Scientist: The target is an MmcQ-like protein, with this sequence: MSENYRDMIIGHALSKKRAVSSFPFDDTTEVFKVSGRIFMLVNKEEPFEISLKCDPQRAVELRSMFGFIRPGYHLNKKHWITVAVEGSMGIGFYEELIDHSYQQVVNKLTKSEKDELRDTE

The starting minibinder is: GATFNDLLNMIKSLEKSIAKGQELTSLNKAESIKNDFEAGDFSEKDKATIRKKFQEAKDKAYKRFLQ

This is the structural model for those sequences.
């Protein structure tokens, strides 16, 4: 049931403008970036988990509402959440969280970085 | 290819860029270290040392950049 979710989540993240990914430290954690800034981490080992940047107030709300959402382990707990992809939610739930993370990162880019992002289509 | 000492120096350079908050530079340096380590031929003792130091740098990078 949820094996499509892994491919759909990764595909959705890479569909964001100028999103790229690589494995900078090992073969198990895929790091997704825009303008050189990280917006998503994927642990490919079980359980399938994604780590996303999140507005601090929203992060508190999400963690209170969903047991599968936790503060980002080894990440800034105020701004990052770790989401276990258990298949209890429709794919759109995860896609929206990815979009939110991407936007949080883009909002913090410098003017030069934002100009570069806009110019590359 | 990269020697054991080359990799240790590259990891030190990575740690300095992490401390400066240079996210893109740090991620690029990390990937270069990983690739050179994988391409190299090292003793098991040297591999263990490199892995440990690189893991420590990884932890520092995530702590620094995912604020």
């Amino acid at each position: 049931m949820s094996e499509n979710y892994r491919d759909m989540i990764i595909g959705h993240a890479l569909s964001k403008k100028r999103a790229v990914s690589s494995f900078p430290f090992d073969d198990t954690t895929e790091v997704f970036k825009v303008s050189g800034r990280i917006f998503m981490l994927v642990n490919k080992e079980e359980p399938f988990e994604i780590s996303l940047k999140c507005d601090p107030q929203r992060a508190v709300e999400l963690r209170s509402m969903f047991g599968f959402i936790r503060p980002g382990y080894h990440l800034n707990k105020k701004h990052w959440i770790t989401v276990a992809v258990e298949g209890s939610m429709g794919i759109g739930f995860y896609e929206e969280l990815i979009d939110h993370s991407y936007q949080q990162v883009v909002n913090k880019l410098t003017k030069s970085e934002k100009d570069e992002l806009r110019d590359t289509e | 290819g990269a020697t054991f000492n080359d990799l240790l120096n590259m990891i030190k350079s990575l740690e300095k860029s992490i401390a400066k908050g240079q996210e893109l530079t740090s991620l690029n340096k990390a990937e270069s270290i990983k690739n050179d380590f994988e391409a190299g031929d090292f003793s098991e003792k040297d591999k263990a040392t490199i892995r440990k130091k690189f893991q420590e740098a990884k932890d520092k990078a995530y702590k620094r950049f995912l604020q």

All structures here are modelled, so every effect on binding is a prediction rather than a measurement.

Would the variant with L to E at binder position 27 be preferred over the starting design?

Colleague: No, the starting design is predicted to bind better and stays. The swap puts a negative charge in place of a hydrophobic side chain in helix 2. Neither design settles into a reliable pose, so contacts can't explain the difference.

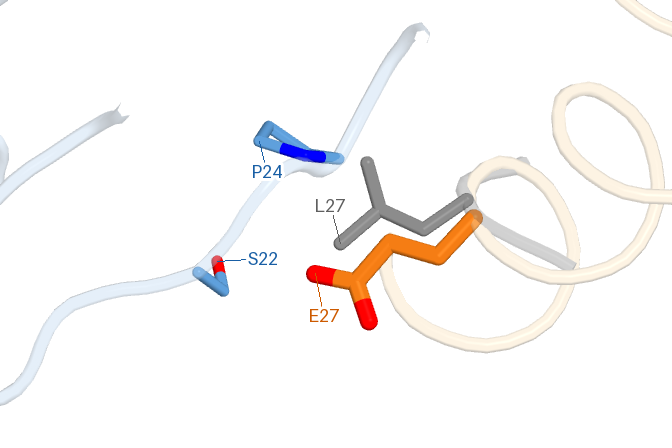
L to E at position 27 near target S22 and P24, with the old binder laid onto the new pose, the old side chain gray, the new one orange and target residues blue. Throughout, dashed lines are the polar contacts of just the one model drawn; only those that persist from model to model count as bonds in the text.

Scientist: I only have budget for variants that improve binding. Does E to K at position 38 qualify?

Colleague: It qualifies; predicted binding goes up sharply. The binder now has a well-defined pose, in which K38 on helix 2 forms a salt bridge with target D27. The original glutamate would probably repel that acidic loop, whereas lysine complements it. This becomes the best design so far.

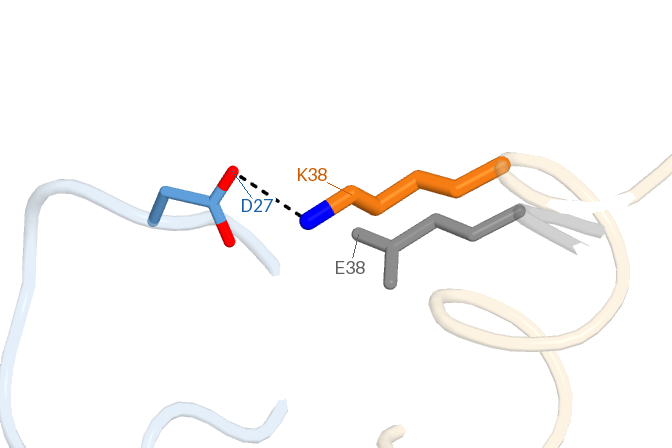
E to K at position 38, with target D27.

Scientist: Should I expect A to S at position 61 to leave binding intact, or change it?

Colleague: Expect a large change for the worse. In helix 3, both alanine and serine sit against target F25, and binder L27 now reaches that ring too. No lost contact explains the drop, though serine's small polar side chain may be a poor partner for an aromatic surface.

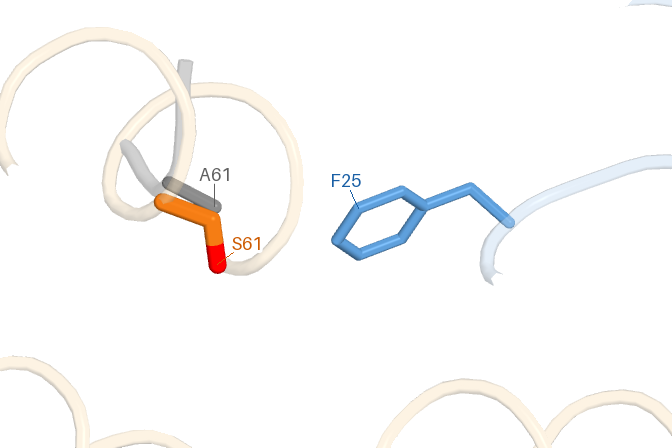
A to S at position 61, with target F25.

Scientist: Is binding lost with L to K at position 66?

Colleague: Yes, predicted binding declines. In the binder's tail, L66 nestles against target I38, L41 and W80, with backbone hydrogen bonds to K77 and W80. Lysine trades these for a hydrogen bond to target T29, probably because its charge doesn't suit that hydrophobic patch. The pose shifts: binder E23 leaves target R37 and I38 for H74, binder L24 leaves target G36, and binder L14 meets target F25.

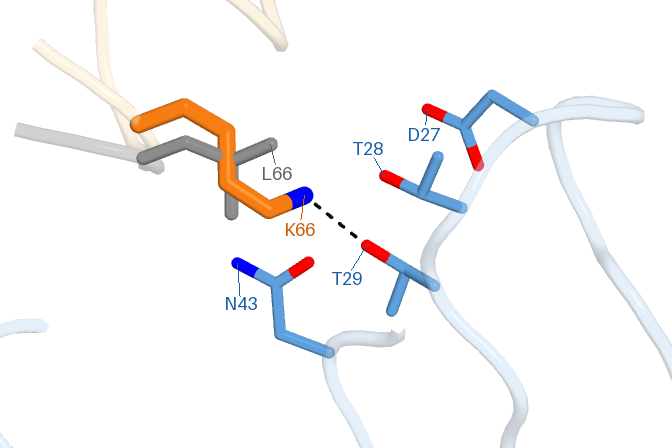
L to K at position 66 near target D27, T28, T29 and N43, with the old binder laid onto the new pose.

Scientist: Does E to F at position 23 weaken the interaction?

Colleague: Yes, it weakens the modelled interaction. E23, in helix 2, lies against target R37 and hydrogen-bonds to the backbone of I38. Phenylalanine's ring cannot make that bond, and it rests on target H74 in a different pose. That suggests the glutamate helps position the binder.

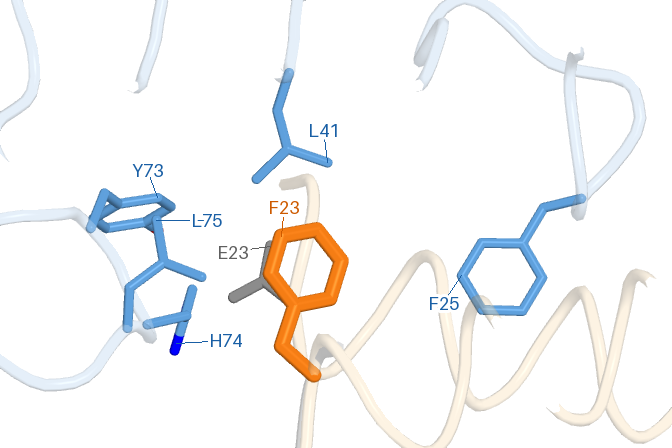
E to F at position 23 near target F25, L41, Y73, H74 and L75, with the old binder laid onto the new pose.

Scientist: Would L to F at position 66 be preferred over the best design so far?

Colleague: No, the leucine version is predicted to bind far better. Phenylalanine keeps the packing with target I38, L41 and W80, adds L75, and exchanges the backbone bond to K77 for one to N76. Binder L27 and Y62 also gain contacts with target F25 and L75, respectively. None of that explains the loss, though the rigid ring may fit the patch less comfortably.

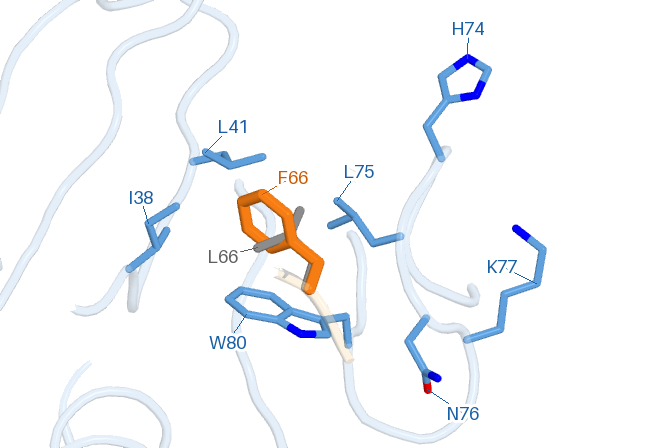
L to F at position 66, with target residues including I38, L41, L75, N76 and W80.

Scientist: Does A to T at position 61 qualify for my budget?

Colleague: It qualifies; computed binding goes up. Threonine leans on target F25 just as alanine does. Since serine fares badly here, a hydroxyl alone is unlikely to be the benefit; threonine's extra methyl group may give the ring more nonpolar surface to rest on. The best design so far now carries K38 and T61.

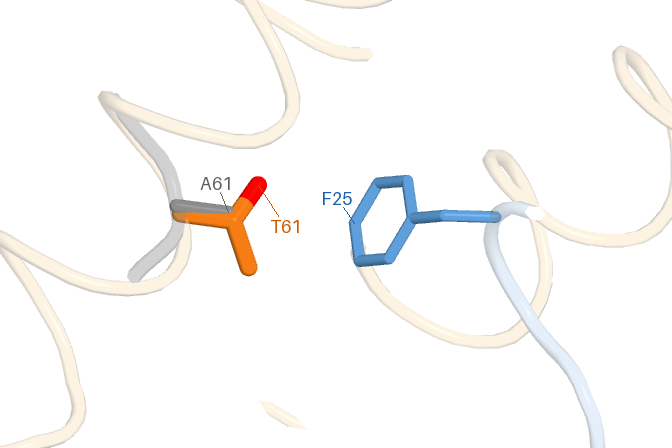
A to T at position 61, with target F25.

Scientist: Should I expect L to D at position 24 to leave binding intact, or change it?

Colleague: Change it, much for the worse, by prediction. L24 in helix 2 covers target K33 and G36. In a shifted pose, aspartate instead meets target R37, bonds to the I38 backbone and forms a salt bridge with K53. Binder E23 gives up target R37 and I38 for W80, binder L27 moves from target K33 to F25, and binder N28 bonds to that K33. The new acid seems to displace E23, and the added polar contacts apparently don't repay the lost packing.

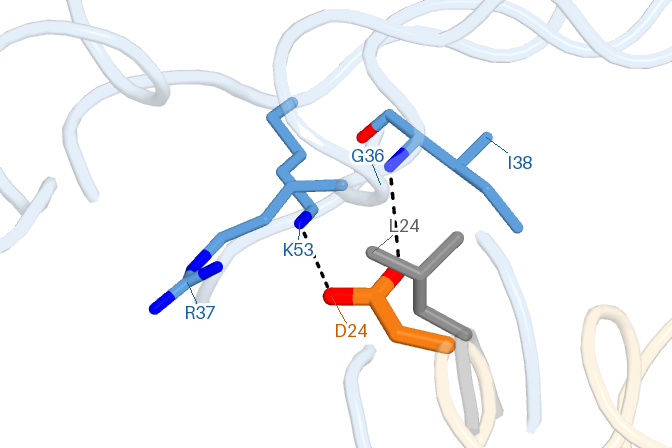
L to D at position 24 near target G36, R37, I38 and K53, with the old binder laid onto the new pose.

Scientist: Is binding lost with S to K at position 32?

Colleague: No, it's predicted to be preserved. Neither side chain at this helix 2 position has a lasting contact with the target, so the added charge apparently has no partner. The swap isn't carried forward.

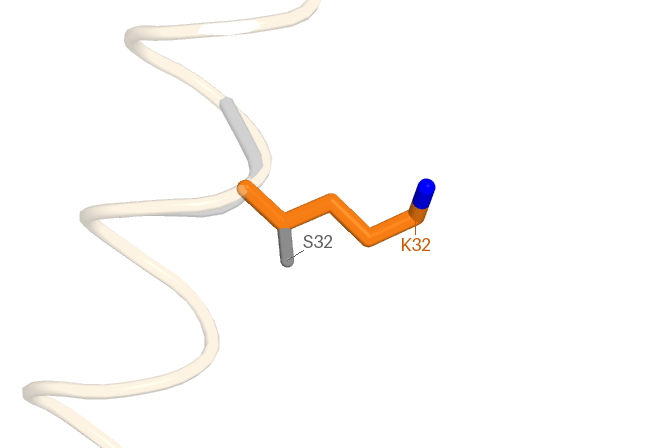
S to K at position 32, with no target residue close enough to draw.

Scientist: Does T to I at position 49 weaken the interaction?

Colleague: No, the modelled interaction is essentially unaffected. This spot in helix 3 doesn't consistently touch the target with either residue, so isoleucine probably finds nothing there to bury itself against. Threonine stays.

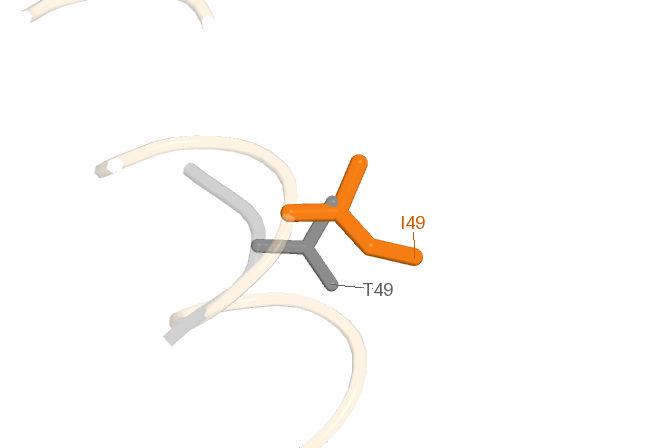
T to I at position 49, with no target residue close enough to draw.

Scientist: Would Q to S at position 67 be preferred over the best design so far?

Colleague: No; neither is predicted to bind better. The binder's terminal glutamine only grazes target K53, N76, H79 and W80, and serine still brushes all but K53. Such light contact seems to contribute little, and glutamine stays.

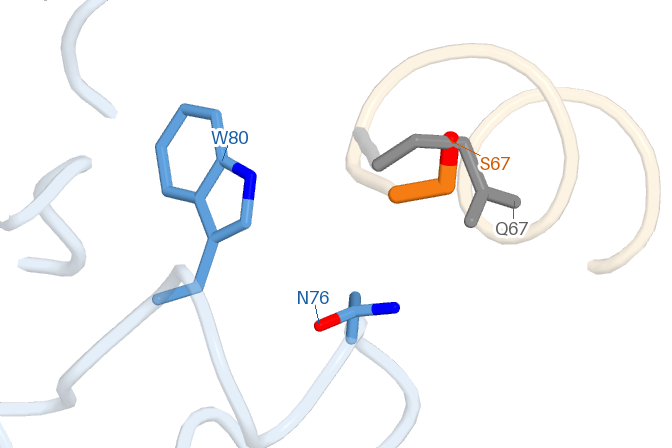
Q to S at position 67, with target N76 and W80.

Scientist: Does A to F at position 30 qualify as an improvement worth paying for?

Colleague: It doesn't; predicted binding goes down. Both residues pack from helix 2 against target P24 and F25. With phenylalanine, binder L27 and Y62 pick up target F25 and H74, but binder K58 loses its salt bridge to target D26, and binder T61 comes away from F25. The bulky ring probably crowds a spot where alanine lets its neighbours approach.

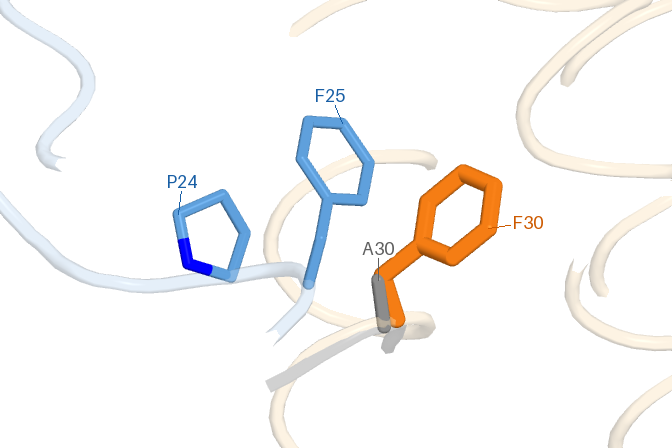
A to F at position 30, with target P24 and F25.

Scientist: Should F to Q at position 54 leave binding intact, or change it?

Colleague: Expect a change for the worse. F54 in helix 3 rests against target F25, while glutamine makes no persistent contact. Binder L27 reaches F25 in this variant, but apparently can't replace the packing between the aromatic rings.

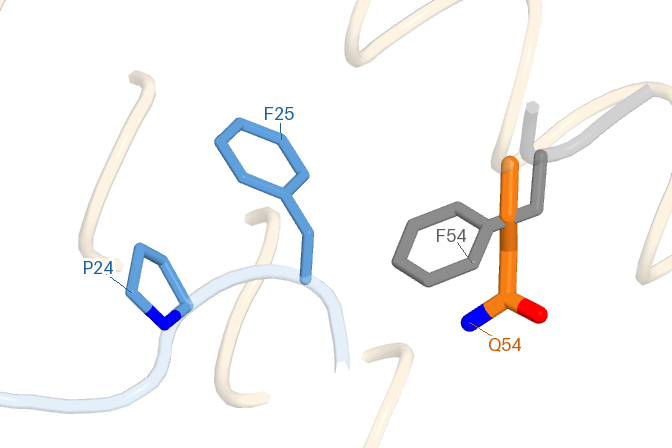
F to Q at position 54, with target P24 and F25.

Scientist: Is binding lost with K to S at position 58?

Colleague: Yes, predicted binding declines steeply. K58 in helix 3 both lies along target F25 and forms a salt bridge with D26. Serine has neither the long hydrocarbon stem nor the charged tip, which may be why this variant can't be placed reliably on the target.

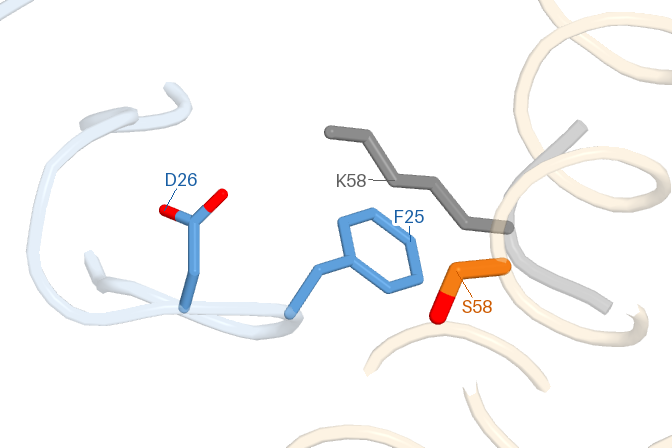
K to S at position 58, with target F25 and D26.

Scientist: Does E to K at position 23 weaken the interaction?

Colleague: Yes, it greatly weakens the predicted interaction, and the pose becomes uncertain. Lysine's side chain cannot accept the hydrogen bond that glutamate takes from the target's I38 backbone, and its positive charge is likely unwelcome beside target R37.

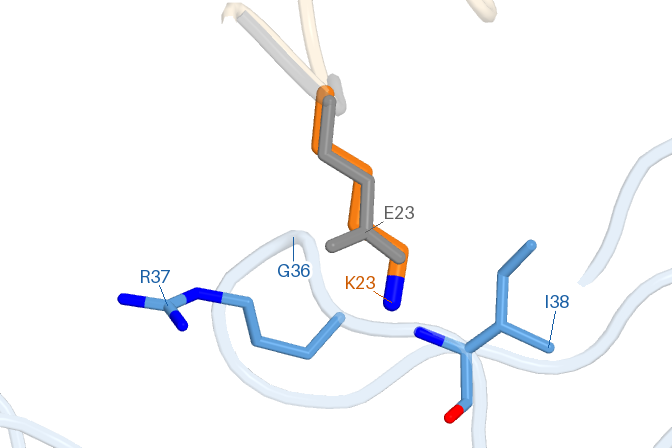
E to K at position 23 near target G36, R37 and I38, with the variant laid onto the earlier design's pose.

Scientist: With T61 now in the binder, would L to F at position 66 be preferred?

Colleague: No, the best design so far is predicted to bind far better. Both residues here contact target I38, L75 and W80 and pair with the N76 backbone. Phenylalanine adds target L41 but loses the backbone hydrogen bond to W80. That bond survives in the earlier phenylalanine variant, which also fares badly, so side-chain shape is a likelier common cause.

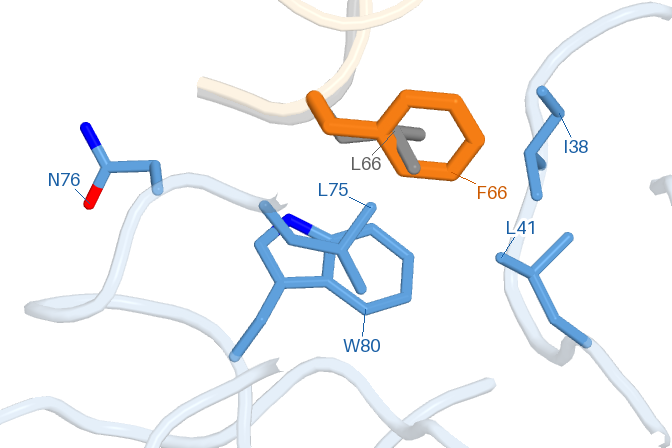
L to F at position 66, with target I38, L41, L75, N76 and W80.

Scientist: Does K to P at position 58 earn a place in my budget?

Colleague: It doesn't; computed binding falls a long way, and no dependable pose remains. Proline lacks lysine's reach across target F25 and its charge for D26, and it may also distort helix 3. Serine's similar result suggests that losing the lysine is damaging enough.

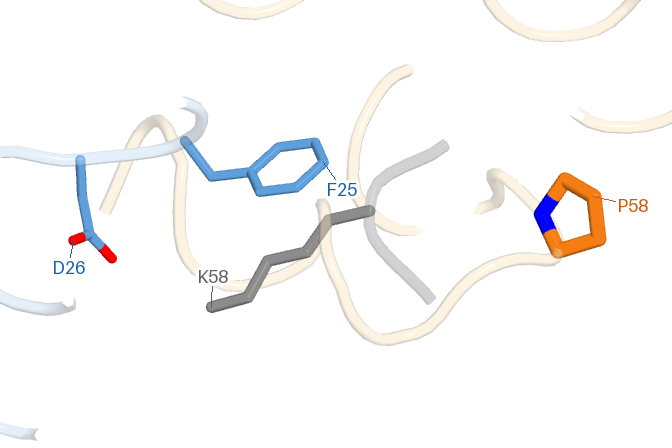
K to P at position 58 near target F25 and D26, with the variant laid onto the earlier design's pose.

Scientist: Should I expect E to P at position 23 to leave binding intact, or change it?

Colleague: Expect it to get much worse, with no clear docking position. Proline could strain helix 2, but like phenylalanine and lysine it also removes the carboxylate that sits by target R37 and bonds to the I38 backbone. That shared loss is the simplest explanation.

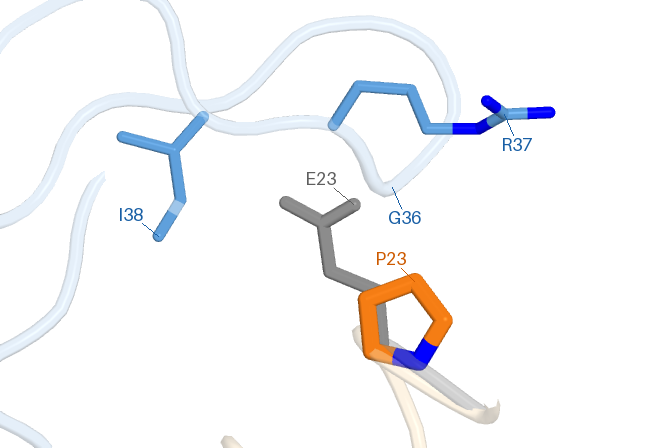
E to P at position 23 near target G36, R37 and I38, with the variant laid onto the earlier design's pose.

Scientist: Is binding lost with Q to D at position 67?

Colleague: No, predicted binding is preserved. Aspartate replaces glutamine's glancing contacts with a hydrogen bond to target N76. At the end of the chain, where water probably competes for it, that bond may be worth little. The swap isn't kept.

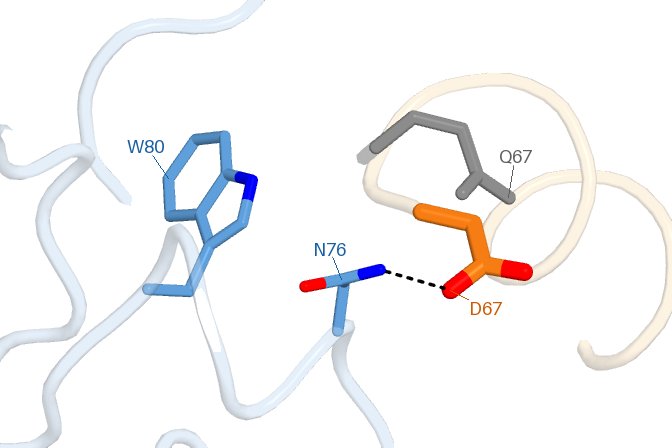
Q to D at position 67, with target N76 and W80.

Scientist: Which design is best overall?

Colleague: The one with E to K at position 38 and A to T at position 61. It has a confidently modelled interface and is predicted to bind far better than the start. Its sequence is: GATFNDLLNMIKSLEKSIAKGQELTSLNKAESIKNDFKAGDFSEKDKATIRKKFQEAKDKTYKRFLQ

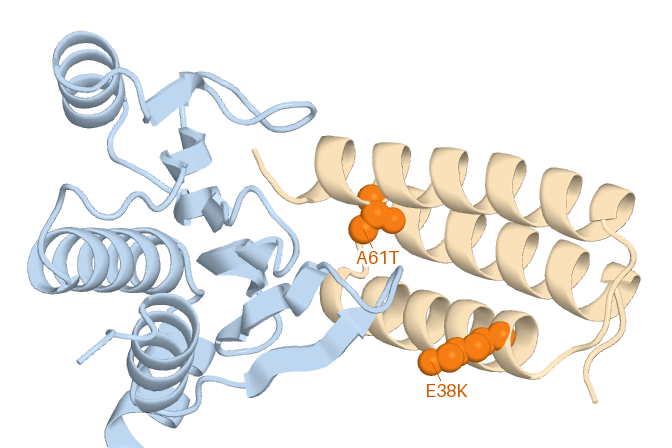
The final complex, with the target pale blue, the binder pale orange, and the changed side chains K38 and T61 as orange spheres.

Scientist: So what does this target want from a binder?

Colleague: The predictions favor a snug, largely nonpolar surround for target F25: a small alanine at binder position 30, an aromatic ring at 54, and threonine over alanine or serine at 61. For the adjoining acidic residues, they favor lysine at 58 facing target D26 and at 38 facing D27. Binder E31, K34 and Y62 also contact this stretch of the target, though no swap tests them.

They also favor glutamate at 23 for target R37 and the I38 backbone, leucines at 24 and 27 against target K33, and leucine at 66 for the patch around target I38, L75 and W80. The swaps at 32, 49 and 67 make little difference. The predictions argue against putting charges in place of those leucines, adding a bulky ring at 30 or 66, or giving up binder E23, F54 or K58, even when new contacts appear in exchange.